Interviewer: Where do we begin, and what is the target?

Designer: With an antibody Fv aimed at a CdiI immunity protein domain from Pseudomonas; such proteins protect bacteria from toxins delivered by their neighbors. Structures and binding outcomes alike are computed from modelled interfaces, not measured, so whether any version really binds is unknown.

Interviewer: Here are both sequences, with each chain numbered straight through from its first residue.

Target: MNPPLTELQQFFGGYFNQDWLEDHPTADNVIDSFLTDSDEDTIIIVKTEILELIASYTNEVNLQKNLLEEQYCFYYYPFEWTSGLSWLRHIVSKFDSHLLNARAKAERRT

Starting Fv, heavy and light chains: VH: EVQLVESGGGLVQPGGSLRLSCAASGFTFSDYPIHWVRQAPGKGLEWLGEIYAKSGRIDYADSVKGRFTISADTSKNTAYLQMNSLRAEDTAVYYCARLRGLSLPLELAYWGQGTLVTVSS VL: DIQMTQSPSSLSASVGDRVTITCRASQDIYNFLAWYQQKPGKAPKLLIYSANKLASGVPSRFSGSGSGTDFTLTISSLQPEDFATYYCQQGYNGPLTFGQGTKVEIK

Predicted structure:
């Protein structure tokens, strides 16, 4: 029995696939697209898995390989980020901002 | 349509300086790394460096580090290659090229026509 | 830096011949290998990307194969317009590196 793809693998492999440039000109646009498409529970799960990835890696070369080989991410982050860790922390920051705004909007409705 | 046009090539004496320009059109200049590649007469392709204007990231080949400077003016959609302390072995056609984007694989999908630099007494 | 080694440096072949050019990377680059064609006096033109995918407008007589460290460009039936120099380039990681080129001469 093959294990199902993790939510992290579905995030990176789905949104940062080989053809992601056809839909979005920038990586931040891709991240924003995921945040718009996804419910809060999915975003929290992916955030948790990103934090686990951050905690698991101290070597940049190994993190870069993991993002490609295990997470299926085709974004070449070294042009924009000094390390994979710095990019992953940026993603978490964007997720946190989105979650804060979504809860503020939900409170206004109630 | 994506276009890249190099200019500024010419004849220069050893020890001299020259600035090449790469004028870009048909895309948002700051969204794509611009690469410099040269080719000496009868020789292969040599990567010289790149600039990504949005982040300010600049990288150089070891062979030119310290002598060449890459820069960009996003208001003019232009990348520059400042070449100092020129030597005879710097004689080449100089190309600018653009990646398809920030996606793997890194491929140079768009090339300019090249500009010839001749370093000779 | 990832070193790219092409073989042969040059070859001569007749129209209609099957031609193969090899490229070897100094480390695993997966399928992130591009091939360029350059005709005299012109800029290089992207021919093959991702080891085996034809760029737009490239004739089907061109094909690419390989993964990991060993790659091949094949011209199944050489045409007079295929007189050119061919370069491989790894697209896995910066700095970008090229093979030294293979000059194809038509007899």
């Amino acid at each position: 029995m093959n294990p199902p793809l993790t939510e992290l693998q579905q995030f990176f492999g789905g949104y940062f696939n080989q053809d992601w440039l056809e839909d979005h000109p920038t990586a931040d646009n891709v991240i924003d697209s995921f945040l718009t498409d996804s419910d809060e529970d999915t975003i929290i799960i992916v955030k948790t898995e990103i934090l686990e990835l951050i905690a698991s890696y101290t070597n940049e070369v190994n993190l870069q390989k993991n993002l490609l080989e295990e997470q299926y991410c085709f974004y070449y982050y070294p042009f924009e980020w000094t390390s994979g860790l710095s990019w992953l922390r940026h993603i978490v920051s964007k997720f946190d901002s989105h979650l804060l705004n979504a809860r503020a909007k939900a409170e206004r409705r109630t | 349509e994506v276009q890249l046009v190099e200019s500024g090539g010419g004849l220069v004496q050893p020890g001299g300086s020259l600035r090449l320009s790469c004028a870009a059109s048909g895309f948002t200049f700051s969204d794509y790394p611009i690469h410099w590649v040269r080719q000496a007469p009868g020789k292969g392709l040599e990567w010289l460096g790149e600039i990504y204007a949005k982040s300010g990231r600049i990288d150089y080949a070891d062979s030119v580090k310290g002598r060449f400077t890459i820069s960009a003016d996003t208001s003019k959609n232009t990348a520059y290659l400042q070449m100092n302390s020129l030597r005879a072995e710097d004689t080449a056609v100089y190309y600018c090229a653009r990646l398809r984007g920030l996606s793997l694989p890194l491929e140079l999908a768009y090339w300019g026509q090249g500009t010839l630099v001749t370093v000779s007494s | 830096d990832i070193q790219m080694t092409q073989s042969p440096s040059s070859l001569s072949a007749s129209v209609g011949d099957r031609v193969t050019i090899t490229c070897r990377a100094s480390q695993d680059i997966y399928n992130f290998l591009a091939w360029y064609q350059q005709k005299p006096g012109k800029a290089p033109k992207l021919l093959i990307y991702s080891a085996n995918k034809l760029a737009s407008g490239v004739p089907s007589r061109f094909s690419g194969s390989g993964s990991g460290t060993d790659f091949t460009l094949t011209i199944s039936s050489l045409q007079p317009e295929d007189f050119a120099t061919y370069y491989c380039q790894q697209g896995y990681n910066g700095p970008l590196t090229f093979g030294q080129g293979t000059k194809v001469e038509i007899k």

Interviewer: How does the starting design sit?

Designer: In the model, the heavy chain gathers around target F79. H:P33, H:E50, H:Y52, H:L99 and H:L102 all pack against it, while H:S55 and H:R57 hydrogen-bond to the target backbone at F79 and P78. In CDR-H3, H:L102 and H:L104 pair backbone to backbone with target Y76 and F74. Between them, H:S103 hydrogen-bonds to target W20 and to the backbone of F74. The light chain covers the neighboring helix: L:Y30, L:F32 and L:Y92 pack on target L68, and L:N93 hydrogen-bonds to Q64 and Y76.

Interviewer: Step 1 joins four substitutions, H:L102P/H:L106Y/L:Y92I/L:G94N. If we make them, do we lose predicted affinity?

Designer: Yes, predicted affinity falls sharply, and the starting design remains the running best. H:L102 packs on target Y75, F79 and E80 as well as pairing with Y76. H:L106 packs on Y76, L:Y92 on L68, and the backbone of L:G94 hydrogen-bonds to Y76. The variant has no reliable modelled pose, so there are no new contacts to compare. Proline's rigid backbone may disturb the pairing at H:102, but the four changes can't be separated.

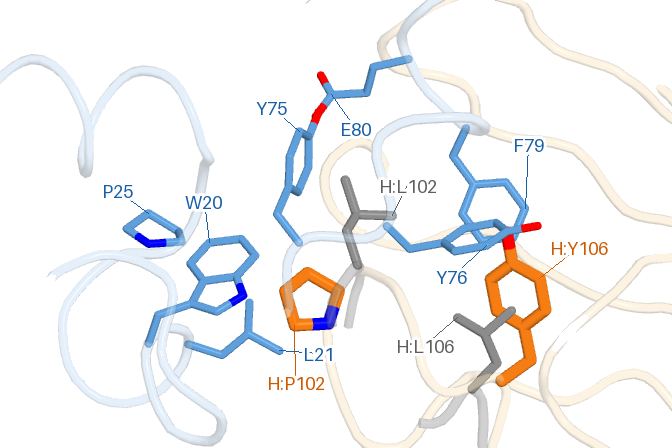
H:L102P/H:L106Y laid onto the earlier design's pose, with old side chains gray, new ones orange and target residues W20, L21, P25, Y75, Y76, F79 and E80 blue. Dashes in these pictures mark polar contacts in a single prediction; the discussion ignores those that don't recur across predictions.

Interviewer: Step 2 is L:Y92L alone, in CDR-L3. What is your best estimate: does it strengthen, weaken or preserve binding to the target?

Designer: It strengthens binding, by this estimate, and becomes the running best. The contacts don't explain why. The tyrosine packs on target L68, whereas the leucine only grazes L68 and Y76, and neighboring L:N93 loses its hydrogen bond to Q64. Leucine is at least a greasy match for L68, but that is no full account of the gain.

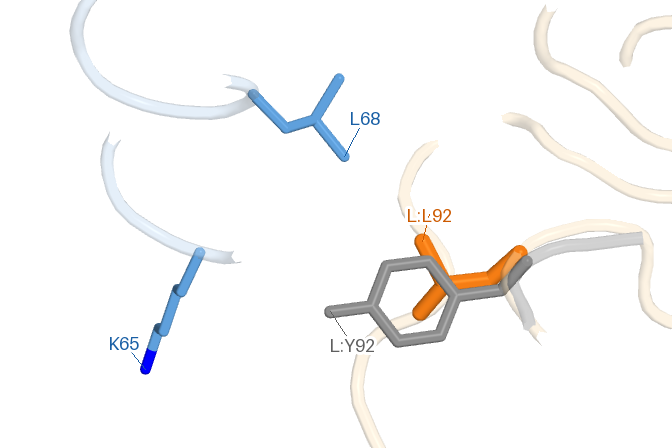
L:Y92L beside target residues K65 and L68.

Interviewer: Step 3 moves to the middle of CDR-H3 with H:L104Y. Does it compromise predicted recognition of the target?

Designer: No, predicted recognition improves, and the substitution is carried forward. The leucine packs on target L68, F74 and Y76. The tyrosine keeps those contacts and the backbone pairing with F74, then adds packing on Y75 and a hydrogen bond to Q64. H:Y52 also gains a hydrogen bond to target E80. A likely reason is that tyrosine offers both an aromatic face and a polar group, where leucine is only greasy.

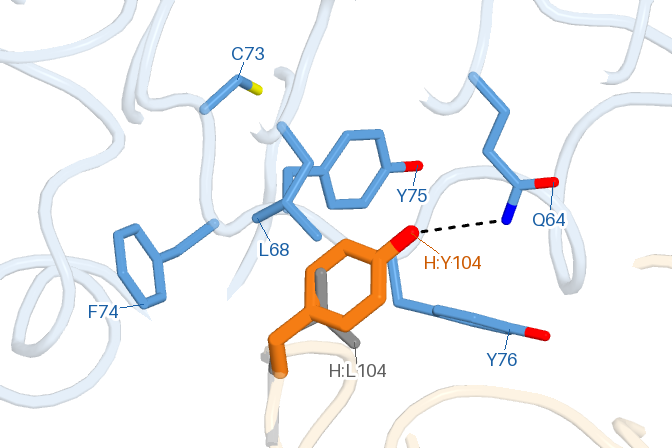
H:L104Y beside target residues Q64, L68, C73, F74, Y75 and Y76.

Interviewer: Step 4 is H:Y52K, in CDR-H2. If we make it, do we lose predicted affinity?

Designer: Yes, predicted affinity falls, and the running best stands. The tyrosine packs on target F79 and E80 and hydrogen-bonds to E80. The lysine packs on Y76, P78 and F79 instead, without the expected salt bridge to E80. Nearby, H:E50 trades its packing on F79 for contacts with Y76, and H:R57 loses its hydrogen bond to the backbone of P78. Losing the E80 contact probably contributes.

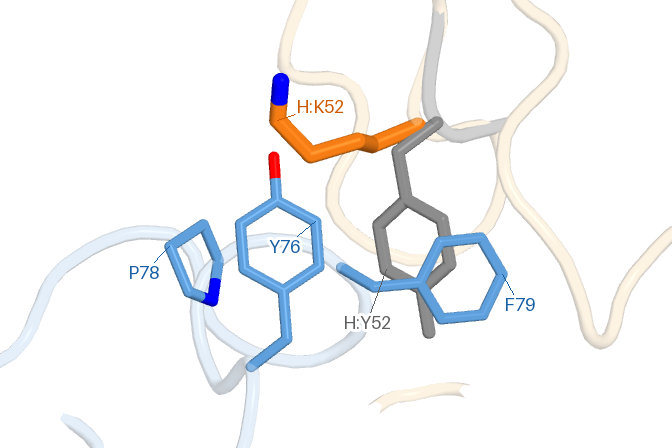
H:Y52K beside target residues Y76, P78 and F79, with the old binder laid onto the new pose.

Interviewer: Step 5 combines H:Y52V/H:S103N/H:L106F/L:N93E. Your best estimate: is predicted binding stronger, weaker or preserved?

Designer: Much weaker, by this estimate, so the set is dropped. Before the change, H:Y52 reaches target F79 and E80, H:S103 bonds to W20 and the F74 backbone, H:L106 packs on Y76, and L:N93 hydrogen-bonds to Y76. No dependable pose emerges afterwards. Valine can't replace the side-chain hydrogen bond of H:Y52, which may be part of the trouble, but no single substitution can be blamed.

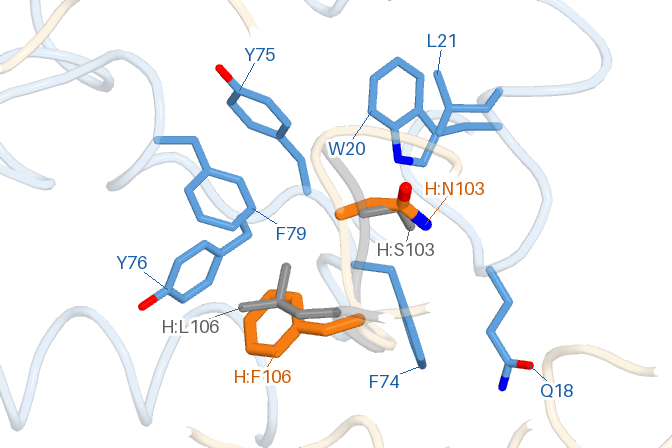
H:S103N/H:L106F beside target residues Q18, W20, L21, F74, Y75, Y76 and F79.

Interviewer: Step 6 is H:E107F, near the end of CDR-H3. Does it compromise predicted recognition?

Designer: No, predicted recognition is essentially unaffected, and the running best keeps its glutamate. Neither residue holds a steady contact with the target. That probably explains why even a swap from a charged side chain to a large aromatic one matters so little here.

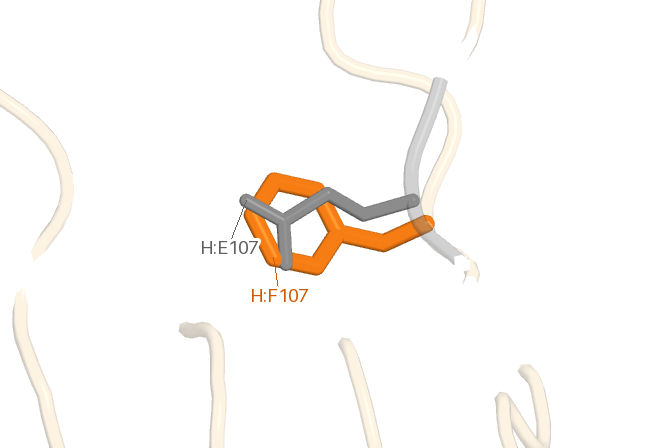
H:E107F, with no target residue close enough to be drawn.

Interviewer: Step 7 is the neighboring H:L106F, this time on its own. If we make it, do we lose predicted affinity?

Designer: Yes, predicted affinity falls, and the leucine stays. Both side chains pack on target Y76, so the direct contact survives. The losses lie elsewhere: H:Y52 gives up its hydrogen bond to E80, H:Y104 its packing on Y75, and L:Y30 its packing on L68. A new hydrogen bond from H:R100 to the backbone of Q18 doesn't make up for them. The bulkier ring may push its surroundings out of place.

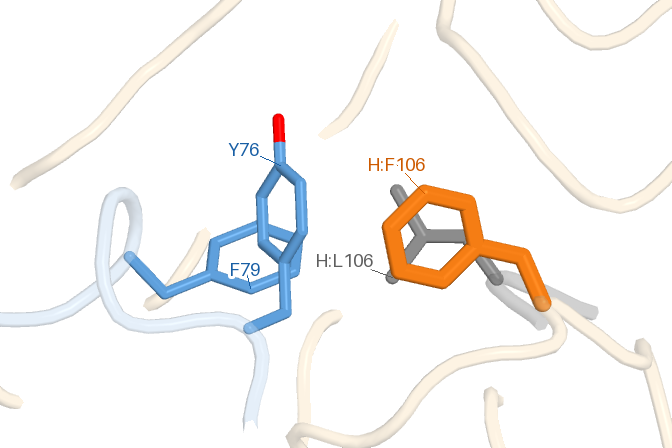
H:L106F beside target residues Y76 and F79.

Interviewer: Step 8 is L:G94M, in CDR-L3. What is your best estimate of its effect on binding: stronger, weaker or preserved?

Designer: Preserved, by this estimate, which is no reason to replace the running best. The glycine has only a slight contact with target Y76, while the methionine packs on F79. The added greasy contact looks favorable, yet it brings no predicted gain, and the contacts don't show what offsets it.

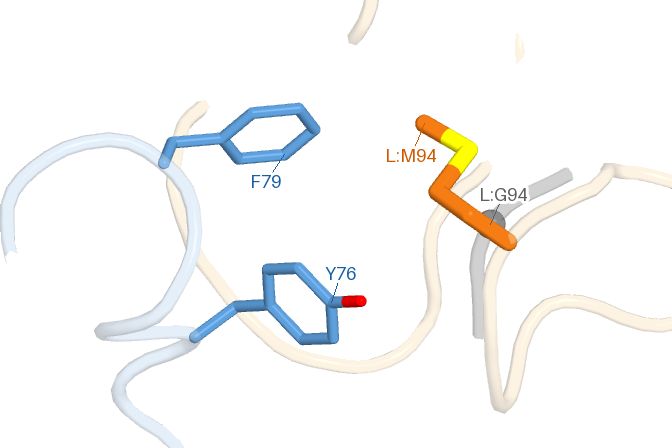
L:G94M beside target residues Y76 and F79.

Interviewer: Step 9 returns to CDR-H3 with H:Y104M. Does it compromise predicted recognition of the target?

Designer: Yes, predicted recognition is badly compromised, so the tyrosine stays. The methionine still packs on target L68, F74 and Y76 and keeps the backbone pairing with F74. It loses the hydrogen bond to Q64 and the packing on Y75. Two more hydrogen bonds vanish, from H:Y52 to E80 and from H:S103 to W20. Methionine is greasy and flexible, and probably can't replace the polar part of tyrosine's role.

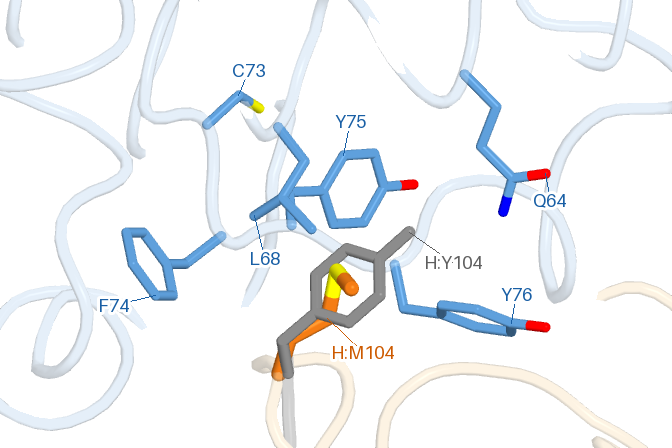
H:Y104M beside target residues Q64, L68, C73, F74, Y75 and Y76.

Interviewer: Step 10 tries H:Y104I at the same position. If we make it, do we lose predicted affinity?

Designer: Yes, a great deal of it, by prediction, and the running best is unchanged. Isoleucine keeps the same three packing partners and the backbone pairing, but again the contacts with target Q64 and Y75 disappear. H:S103 loses its hydrogen bonds to both W20 and the F74 backbone, and L:Y30 no longer packs on L68. The same inference fits: a purely greasy side chain can't do everything this tyrosine does.

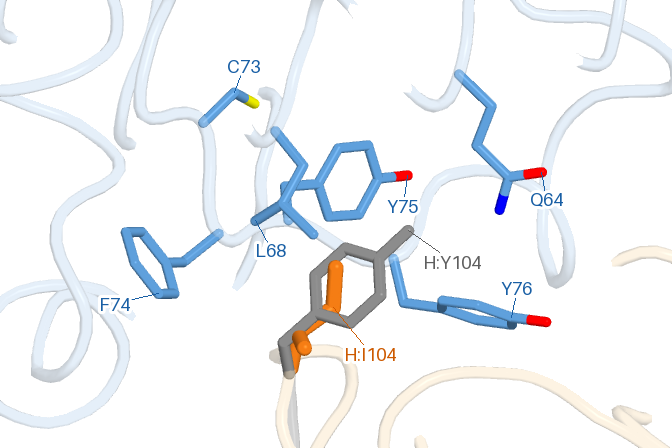
H:Y104I beside target residues Q64, L68, C73, F74, Y75 and Y76.

Interviewer: Step 11 is L:F32Y, in CDR-L1. Your best estimate: does it strengthen, weaken or preserve binding?

Designer: It weakens binding severely, by this estimate, and the phenylalanine stays. L:F32 packs on target L68 and F74. The tyrosine keeps L68 but loses F74, and L:Y30 loses its packing on L68 too. The two rings differ by a single hydroxyl, so the likely reason is that this greasy spot tolerates added polarity poorly.

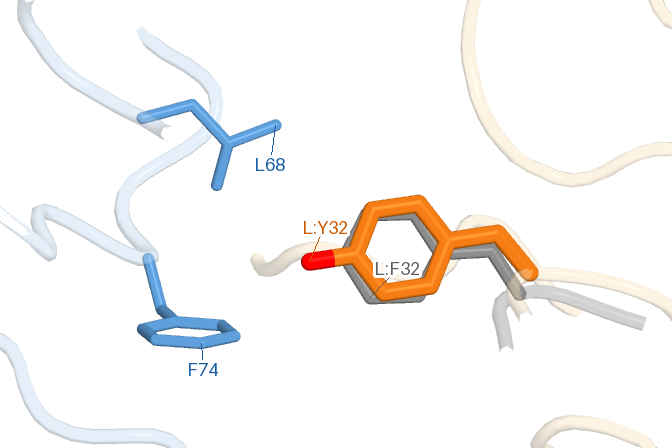
L:F32Y beside target residues L68 and F74.

Interviewer: Step 12 is H:L106W. Does it compromise predicted recognition of the target?

Designer: Yes, predicted recognition is heavily compromised, and the running best stands. The leucine packs on target Y76, but in the new model the whole pose shifts and the tryptophan merely brushes R89. H:Y52 loses its hydrogen bond to E80, H:S103 its packing on W20, and L:Y30 its packing on L68. Tryptophan is probably too large for the space that leucine fills.

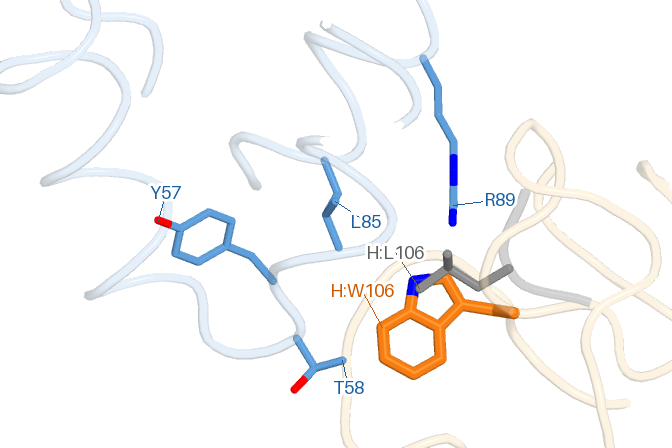
H:L106W beside target residues Y57, T58, L85 and R89, with the old binder laid onto the new pose.

Interviewer: Step 13 is H:R100K, also in CDR-H3. If we make it, do we lose predicted affinity?

Designer: No, predicted affinity is about the same, and the running best keeps its arginine. H:R100 touches target Q18 and L21 only lightly, and the lysine makes no steady contact at all. With the positive charge kept and so little contact to lose, a small effect is plausible.

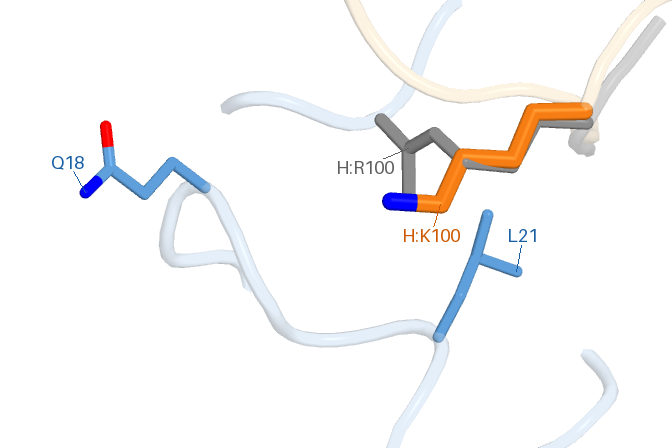
H:R100K beside target residues Q18 and L21.

Interviewer: Step 14 is a group: H:Y52N/H:R57K/H:E107F/L:Y30L. What is your best estimate of its effect on binding?

Designer: It strengthens binding, by this estimate, and all four substitutions enter the running best. H:N52 hydrogen-bonds to the backbone of target F79 and still packs on E80, though the tyrosine's hydrogen bond to E80 is gone. H:K57 keeps the hydrogen bond to the P78 backbone and spreads its packing over F79, W81 and T82. L:L30 only skims L68, giving up the tyrosine's contacts with E69, and H:F107 still touches nothing steadily. Around them, H:H35 and H:W47 now pack on F79 and H:D31 on T26, while H:P33 leaves F79. The broader heavy-chain contact may drive the gain, but credit can't be divided among the four.

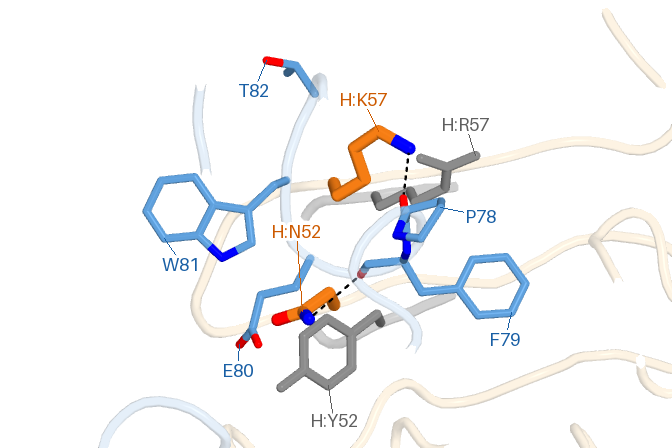
H:R57K/H:Y52N beside target residues P78, F79, E80, W81 and T82.

Interviewer: Step 15 is H:L99N/H:Y104I/H:L106I/L:L92Y. Does this set compromise predicted recognition?

Designer: Yes, very strongly by prediction, and none of it is kept. It replaces H:L99, which packs on target F79, H:Y104 with its Q64 hydrogen bond and broad packing, H:L106 on Y76, and the lightly touching L:L92. The model gives no trustworthy pose. H:Y104I is already harmful alone in an earlier background, so it probably contributes here; the other shares are unknown.

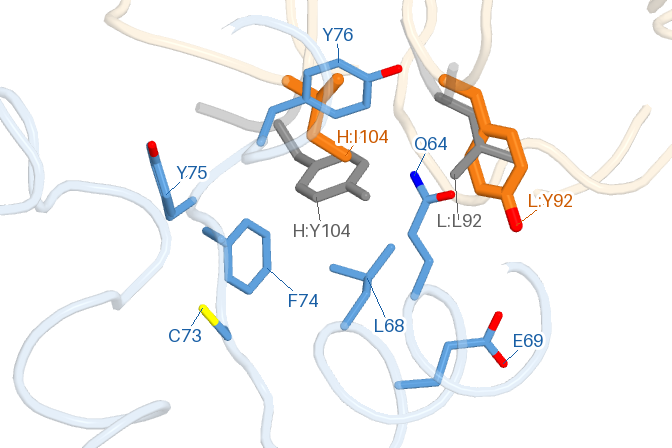
H:Y104I/L:L92Y laid onto the earlier design's pose, beside target residues Q64, L68, E69, C73, F74, Y75 and Y76.

Interviewer: Step 16 is H:K57S/H:S103T/H:Y104A/H:L106Q. If we make these, do we lose predicted affinity?

Designer: Yes, predicted affinity drops steeply, and the running best stands. At stake are H:K57 on target P78, F79, W81 and T82, H:S103 on W20, L21 and F74, H:Y104 across Q64, L68 and F74 to Y76, and H:L106 on Y76. Again no convincing pose results. Alanine is too small to replace tyrosine's contacts, a likely factor, though the set can't be untangled.

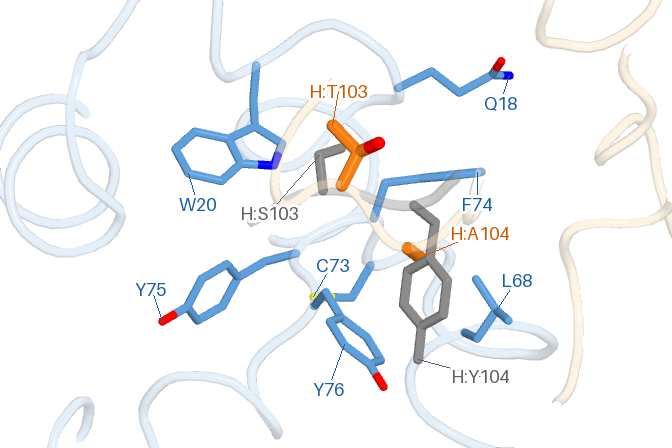
H:Y104A/H:S103T beside target residues Q18, W20, L68, C73, F74, Y75 and Y76.

Interviewer: So which design is the overall best?

Designer: The one from step 14, predicted to bind far better than the start. It carries H:Y52N/H:R57K/H:L104Y/H:E107F/L:Y30L/L:Y92L.

Final Fv, heavy and light chains: VH: EVQLVESGGGLVQPGGSLRLSCAASGFTFSDYPIHWVRQAPGKGLEWLGEINAKSGKIDYADSVKGRFTISADTSKNTAYLQMNSLRAEDTAVYYCARLRGLSYPLFLAYWGQGTLVTVSS VL: DIQMTQSPSSLSASVGDRVTITCRASQDILNFLAWYQQKPGKAPKLLIYSANKLASGVPSRFSGSGSGTDFTLTISSLQPEDFATYYCQQGLNGPLTFGQGTKVEIK

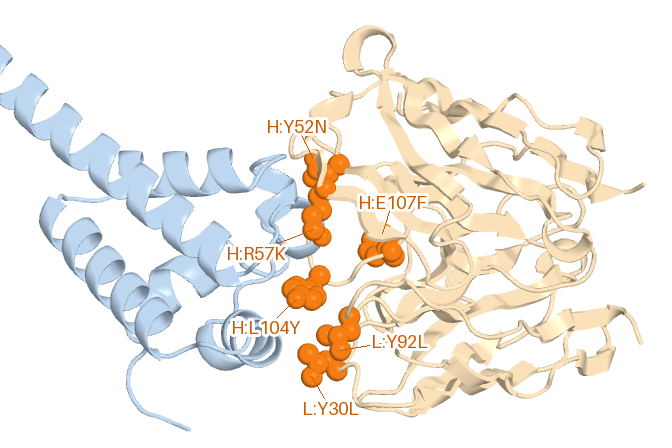
The whole final complex, target pale blue and binder pale orange, with the side chains that differ from the start as orange spheres.

Interviewer: What does this target want from a binder?

Designer: The predictions favor a heavy chain that surrounds target F79 and a CDR-H3 that pairs with the backbone at F74 and Y76. The clearest lesson is H:104: tyrosine is favored over leucine, methionine and isoleucine, each compared singly, probably because it combines aromatic packing with a hydrogen bond to Q64. At H:106, keep leucine; phenylalanine and tryptophan alone are both predicted to weaken binding. At L:32, keep phenylalanine, since even tyrosine is costly.

Interviewer: And where is the evidence softer?

Designer: At H:52, lysine alone is unfavorable, while asparagine sits in a winning group, so a short polar side chain looks acceptable but isn't proven better than tyrosine. Lysine at H:57 and leucine at L:30 share that doubt. L:92 favors leucine over tyrosine, for reasons the contacts leave open. H:L99, H:L102 and H:S103 hold central contacts and change only within failing groups, so keeping them is prudent rather than proven. H:100, H:107 and L:94 look tolerant of the single changes tried. Above all, avoid purely greasy replacements at H:104, oversized rings at H:106 and added polarity at L:32.